Side-chain edits in an antibody Fv designed against acylphosphatase

The target was an acylphosphatase from Bacillota, a small enzyme that hydrolyses acyl phosphates.

Target sequence: MERNHLIVHGRVQGVGFRASAKQIADELDITGWAKNKSDGTVEIDAEGEGRQLKQFIDKINEGPTPFAKVQALDITEKEVTNSYDSFRTI

The site spanned a helix, including K54, I57 and N61, and neighbouring strands carrying E2, N4 and the stretch from K69 to E77. The binder was an antibody Fv.

Starting design: VH: EVQLVQSGAEVKKPGSSVKVSCKASGGSLKYYAISWVRQAPGQGLEWMGGINSFSDTANYAQKFQGRVTITADESTSTAYMELSSLRSEDTAVYYCAREDFNPDNSYPSWGQGTLVTVSS VL: NFMLTQPHSVSESPGKTVTISCTRSSGSIGENPVYWYQQRPGSAPTTVIYRNNQRPSGVPDRFSGSIDSSSNSASLTISGLKTEDEADYYCQSQEFSTAYMVFGGGTKLTVL

Computed backbone of the complex, before any changes:
């Protein structure tokens, strides 16, 4: 189990990004949340098995919808909380 | 705070190969991108190719496709660039540049450079 | 494929301000982040601006970066020029996920 906090930069709001991130997270057994920030970025906090979490981040980086464009990605490793039951958009 | 140390200078004959190493310390060893960039004497920076931790495959500039191989060994935190069929115009300083995807290292750090001289 | 075009050289006196341009040939300058590197003679490049306008720790605030969508260009501005600013400066854009880099041709800054 690992936890990563992401700040996703680019054309990532109003393009179905958070909904697609939830779909990918559910397929990979990733829990956590995705949130639009007022600065135009998407904030993600994600917990899961190391291999699946890496795959989740790779898919986020590729742009999870055809309308999204990820220009930069900030990743911070954090201690696992085991506090998430699902992946939510908030 | 990522520190990159490259292997030492080399003198090579035309037609041979060179393999340059780039060892990283500090920073995130999990989520990164590494690029190899060369600079011929008196010339600008030229991207050769790179690899990232999200994929097992390297990407190469078209000019070097077929002559360059880029690999990374995560157990030793070392990346490698091998250039084959060397010519005199391959004489250059070869740099590795590494970006760790975190707030403290969201930009490339550069190795010290490795001079490769190709002469007969 | 696109190119980044920089002036070959610029010069200015100590204490003055210089701006180095970086023009993208195709596609939008704003769709990928722009980086700026300083290279002193005999030394490796160092990052002075990342993500268009951000400074690494230790880079003086007299270095700034900007994007101009109307001219499809990025700019590095150095105010309060010092003799130690004399170096070559490269702009670069990249696709984050591929580690793909495109460099400008470089600009030699002379401080007279």
């Amino acid at each position: 189990m690992e936890r990563n906090h992401l700040i996703v930069h680019g054309r990532v709001q109003g393009v179905g990004f958070r909904a697609s991130a939830k779909q990918i997270a559910d397929e990979l057994d990733i829990t956590g949340w995705a949130k639009n920030k007022s600065d135009g970025t998407v904030e993600i906090d994600a917990e899961g098995e190391g291999r699946q979490l890496k795959q989740f981040i790779d898919k986020i980086n590729e742009g999870p919808t055809p309308f999204a464009k990820v220009q930069a990605l900030d990743i911070t490793e954090k201690e696992v909380t085991n506090s998430y039951d699902s992946f939510r958009t908030i | 705070e990522v520190q990159l140390v490259q292997s030492g200078a080399e003198v090579k004959k035309p037609g041979s190969s060179v393999k340059v190493s780039c060892k990283a310390s500090g920073g995130s060893l999990k989520y990164y991108a590494i690029s190899w960039v060369r600079q011929a004497p008196g010339q600008g920076l030229e991207w050769m190719g790179g690899i990232n931790s999200f994929s097992d495959t390297a990407n190469y500039a078209q000019k070097f496709q077929g002559r360059v191989t880029i690999t990374a060994d995560e157990s030793t935190s070392t990346a490698y660039m091998e250039l084959s069929s060397l010519r005199s115009e391959d004489t250059a300083v070869y740099y590795c540049a590494r970006e760790d995807f975190n707030p403290d290292n969201s930009y490339p750090s550069w190795g010290q450079g490795t001079l490769v001289t190709v002469s007969s | 494929n696109f190119m980044l075009t920089q002036p070959h050289s610029v010069s200015e006196s100590p204490g003055k301000t210089v701006t180095i341009s970086c023009t993208r040939s195709s596609g939008s300058i704003g769709e990928n982040p722009v980086y700026w590197y300083q290279q002193r003679p005999g030394s490796a490049p160092t990052t002075v601006i990342y993500r268009n306008n951000q400074r690494p720790s230790g880079v003086p605030d007299r270095f700034s970066g900007s994007i101009d969508s109307s001219s499809n260009s990025a700019s590095l501005t150095i105010s309060g020029l010092k003799t130690e600013d004399e170096a070559d400066y490269y702009c670069q854009s990249q696709e984050f996920s591929t580690a793909y880099m495109v460099f400008g041709g470089g600009t030699k800054l002379t401080v007279l």

Binder residues are labelled heavy or light, and unlabelled residues belong to the target. Numbering is sequential along each chain. Every structure and outcome below came from prediction, and none was measured. Each trial was made from, and compared with, the best design so far, called the baseline.

Trial 1 changed light E to G at position 95, and predicted affinity decreased. Light E95 had formed a salt bridge with target K69, whereas the variant could not be placed confidently on the target. Losing the charge may have been responsible, although glycine can also loosen a loop.

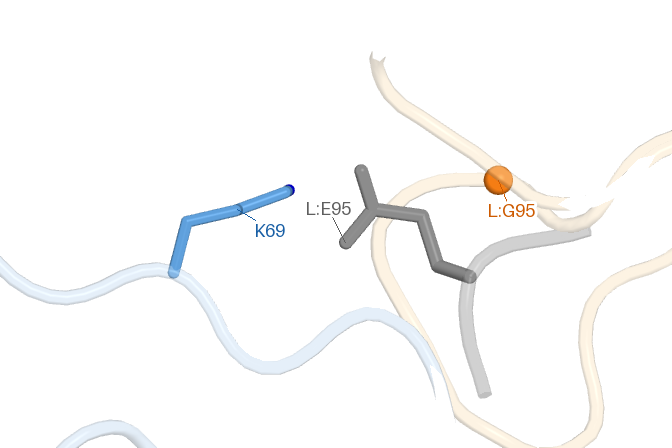
Light E to G at position 95, overlaid on the baseline pose, with the old residue gray, the new one orange and target K69 blue. Here and below, any dashes link polar atoms that lie close in one sampled model; the text follows the consensus of the predictions, so the two can differ.

Trial 2 combined heavy Y to R at position 31 with light S to Y at position 97, and underperformed in silico. Heavy Y31 had hydrogen-bonded to N4 and rested against N4, I57 and I75, while light S97 only grazed N61. Arginine probably suited that largely nonpolar patch poorly, but no reliable pose emerged, and neither edit was tested alone.

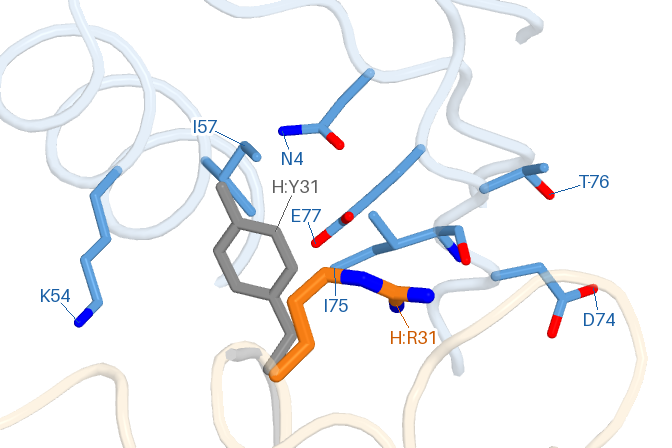
Heavy Y to R at position 31, overlaid on the baseline pose near target N4, I57 and I75.

In trial 3, heavy F to K at position 54 was predicted to be harmful. The ring, in the second heavy loop, had covered I57 and I75. The variant's placement was uncertain, but a charged amine was plausibly a poor partner for these isoleucines.

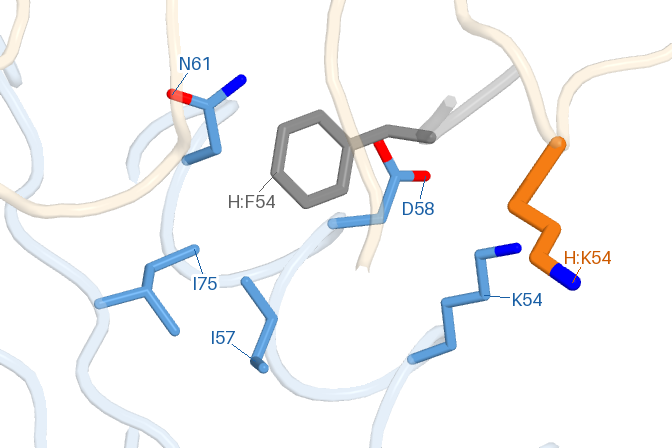
Heavy F to K at position 54, overlaid on the baseline pose near target K54, I57 and I75.

Trial 4 paired heavy Y to K at position 31 with light F to S at position 96, and predicted affinity fell. Both the heavy Y31 ring and the light F96 ring, which had lain against N61 and L73, were gone. No dependable complex was predicted; lost aromatic packing at either position could explain the result.

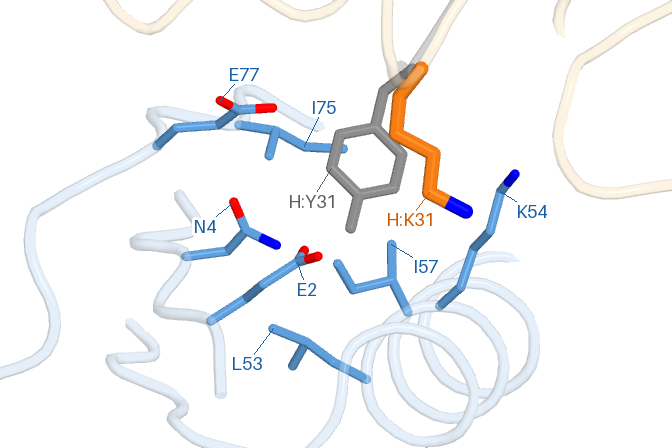
Heavy Y to K at position 31, overlaid on the baseline pose near target N4, I57 and I75.

Trial 5, light R to G at position 51 with light S to Y at position 97, underperformed in silico. Light R51 had touched A72 and formed a salt bridge with D74. Its removal was a plausible cause, but the variant had no trustworthy pose, and the bulky light Y97, shared with trial 2, could also have contributed.

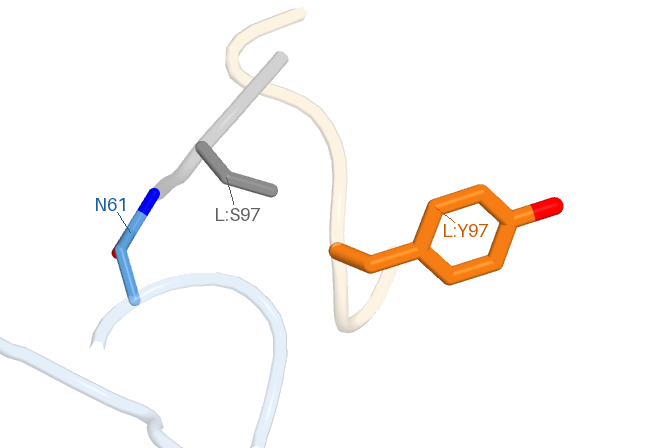
Light S to Y at position 97, overlaid on the baseline pose near target N61.

Trial 6 changed heavy L to S at position 29, and predicted affinity increased greatly. The leucine had made no persistent target contact, and the serine merely brushed E77. However, heavy K30 gained a backbone hydrogen bond to E77, and heavy F54 gained packing against target K54. The smaller residue may have let the first heavy loop settle more favorably against the target. This variant became the baseline.

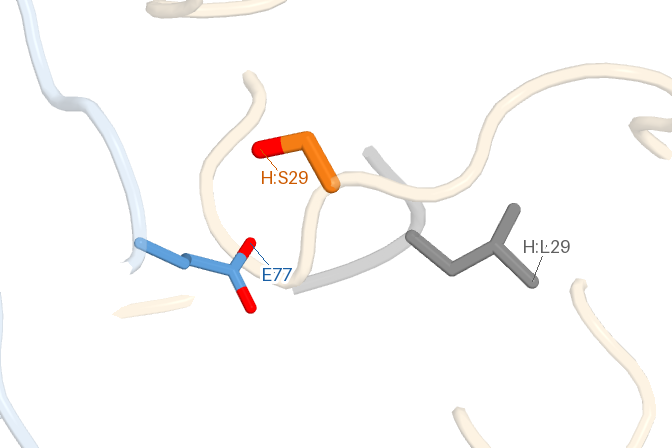
Heavy L to S at position 29, beside target E77.

In trial 7, heavy F to Y at position 101 was predicted to be harmless but offered no advantage, so it was not kept. Either ring lay against L73 and I75, and the hydrogen bond to I75 persisted. Because that bond joined backbone to backbone, the added hydroxyl presumably had little to contribute.

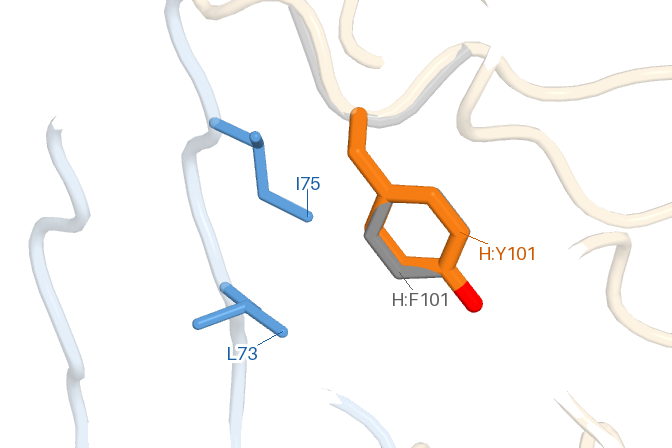
Heavy F to Y at position 101, beside target L73 and I75.

Trial 8, heavy S to N at position 55, lowered predicted affinity. Both side chains made only glancing contact with D58, and heavy S53 even gained a backbone hydrogen bond to target K54. The contacts did not explain the decline.

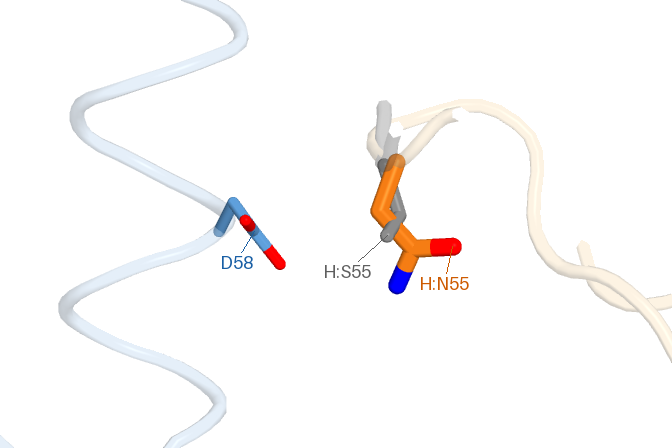
Heavy S to N at position 55, beside target D58.

Trial 9 joined heavy S to G at position 28 with heavy Y to F at position 31, and the pair was predicted to be harmful. Heavy F31 preserved the tyrosine's packing but lacked the hydrogen bond to N4, while heavy G28 lost a faint contact with E77. A new salt bridge from heavy K30 to E77 did not compensate. The missing hydroxyl may have mattered, as may the glycine's flexibility.

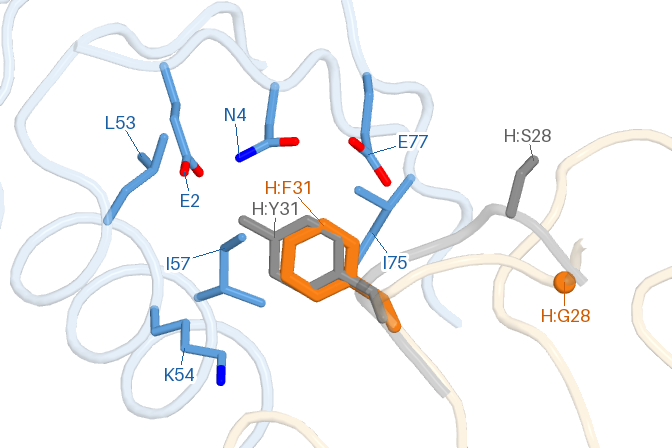
Heavy Y to F at position 31 and S to G at position 28, with target N4, I57, I75 and E77.

Trial 10 changed heavy S to E at position 53, and predicted affinity decreased sharply. The serine had scarcely reached target K54; the glutamate formed a salt bridge with it, but heavy Y31 lost its packing against E77. The new pair may have disturbed the neighbouring loop, or failed to repay the cost of stripping water from its charges.

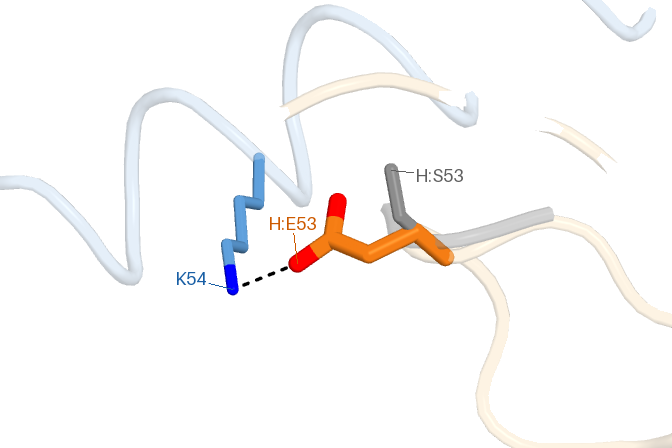
Heavy S to E at position 53, beside target K54.

Trial 11, heavy Y to H at position 31 with heavy F to L at position 54, underperformed in silico by a wide margin. Heavy H31 kept I75 and E77 but lost N4 and I57, and heavy L54 kept I57 and N61 but lost target K54 and D58. Heavy K30 also lost its backbone hydrogen bond to E77. Although target K54 gained a hydrogen bond from heavy S53 and a salt bridge from heavy D56, these apparently could not replace the fit of the larger rings.

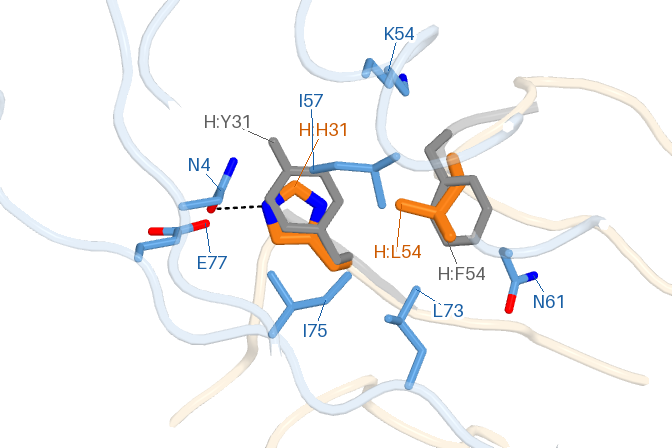
Heavy Y to H at position 31 and F to L at position 54, with target N4, K54, I57, N61, I75 and E77.

In trial 12, light E to R at position 31 and light S to V at position 97 together reduced predicted affinity. Light R31 retained a backbone hydrogen bond to Q71 but lost the salt bridge with K69. Light V97 lay against V70, Q71 and A72, where the serine had only skimmed N61 and E62. Reversing the charge near K69 may have outweighed that packing, though the edits were not separated.

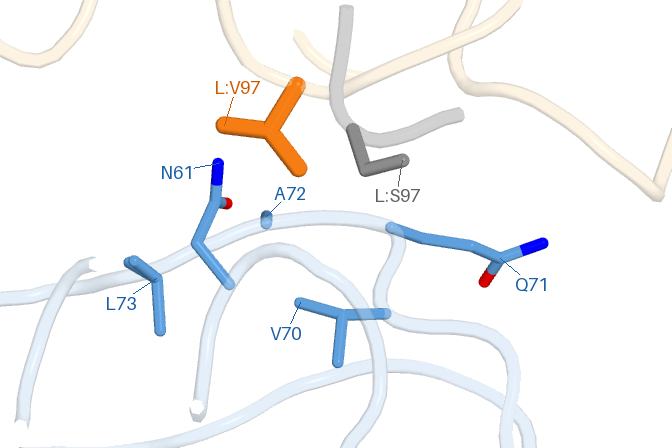
Light S to V at position 97, with the baseline overlaid on the variant's pose near target N61, V70, Q71 and A72.

Trial 13 changed light P to Y at position 33 and outperformed the baseline in silico. Proline had packed only against Q71, whereas tyrosine reached A72 as well, and heavy F54 gained contact with L73. The broader side chain probably covered the strand more fully. The edit was carried forward alongside heavy S29.

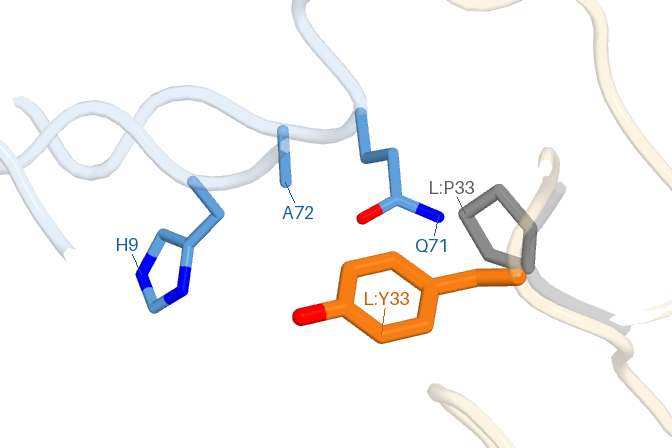
Light P to Y at position 33, beside target H9, Q71 and A72.

Trial 14, heavy S to N at position 106, left predicted affinity essentially unchanged. Either small polar side chain could hydrogen-bond to target D74. A salt bridge appeared between heavy E74, in the framework, and target K54 without evident benefit, and the baseline stood.

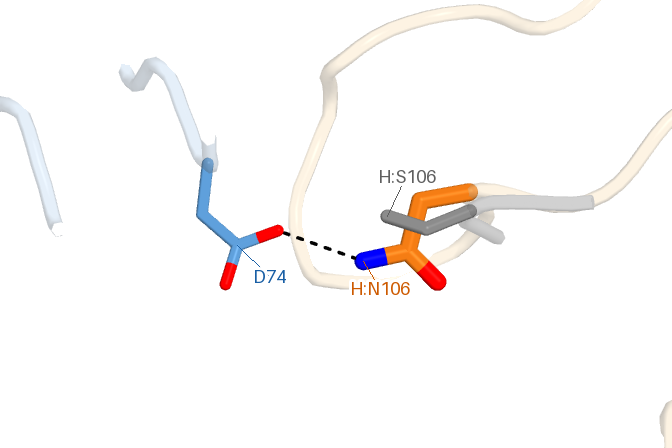
Heavy S to N at position 106, beside target D74.

Trial 15 combined heavy N to F at position 52 with heavy T to K at position 57, and was predicted to be helpful. Heavy position 52 still only grazed N61, and heavy position 57 still lacked a stable contact, so any effect seemed indirect. Light S97 exchanged packing against N61 for a hydrogen bond to its backbone. The bridge from heavy E74 to target K54 also appeared, though it had brought no gain in trial 14. Both edits were kept, and neither could be credited alone.

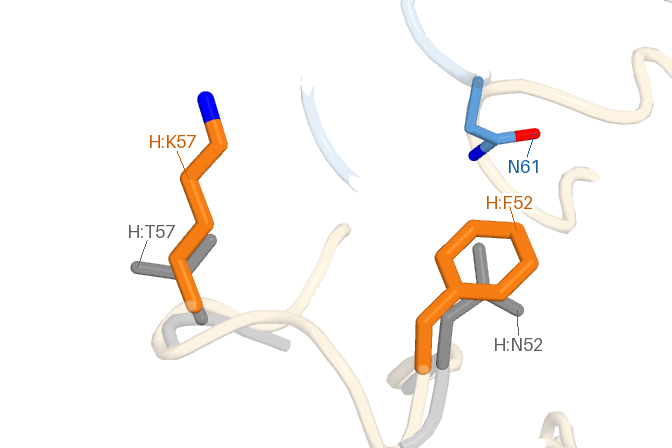
Heavy N to F at position 52 and T to K at position 57, with target N61.

The best design overall therefore carried heavy S29, heavy F52, heavy K57 and light Y33, and it far outperformed the starting design in silico.

Final design: VH: EVQLVQSGAEVKKPGSSVKVSCKASGGSSKYYAISWVRQAPGQGLEWMGGIFSFSDKANYAQKFQGRVTITADESTSTAYMELSSLRSEDTAVYYCAREDFNPDNSYPSWGQGTLVTVSS VL: NFMLTQPHSVSESPGKTVTISCTRSSGSIGENYVYWYQQRPGSAPTTVIYRNNQRPSGVPDRFSGSIDSSSNSASLTISGLKTEDEADYYCQSQEFSTAYMVFGGGTKLTVL

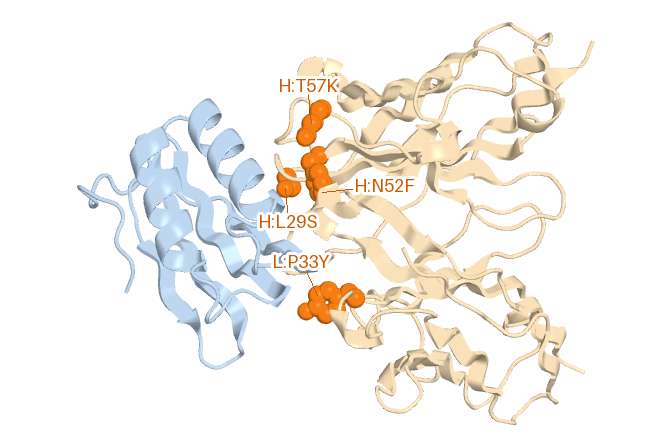
The whole final complex, with the target pale blue, the binder pale orange and side chains that differ from the start as orange spheres.

Against this target, the predictions favored large aromatic side chains across the helix and strands. In the confidently modelled final complex, heavy Y31 covered I57, I75 and E77 and hydrogen-bonded to N4, while heavy F54 lay along the helix. Light F96 spanned N61 and V70 to L73, and light Y33 covered Q71 and A72 and hydrogen-bonded to H9. Heavy position 101 paired its backbone with I75 and accepted F or Y. Around these rings, the predictions favored complementary charges, with heavy K30 facing E2, light R51 facing D74 and acidic residues kept at light positions 31 and 95, which had paired with K69 in earlier baselines. They also preferred a small serine to leucine at heavy position 29, and heavy F52 together with heavy K57.

The predictions disfavored variants that put charged or smaller residues in place of heavy Y31, heavy F54 or light F96, or that removed those light-chain charges, although much of this evidence came from paired edits. They also disfavored glutamate at heavy position 53 and asparagine at heavy position 55, where serine fared better even though both replacements brought a new polar contact with target K54.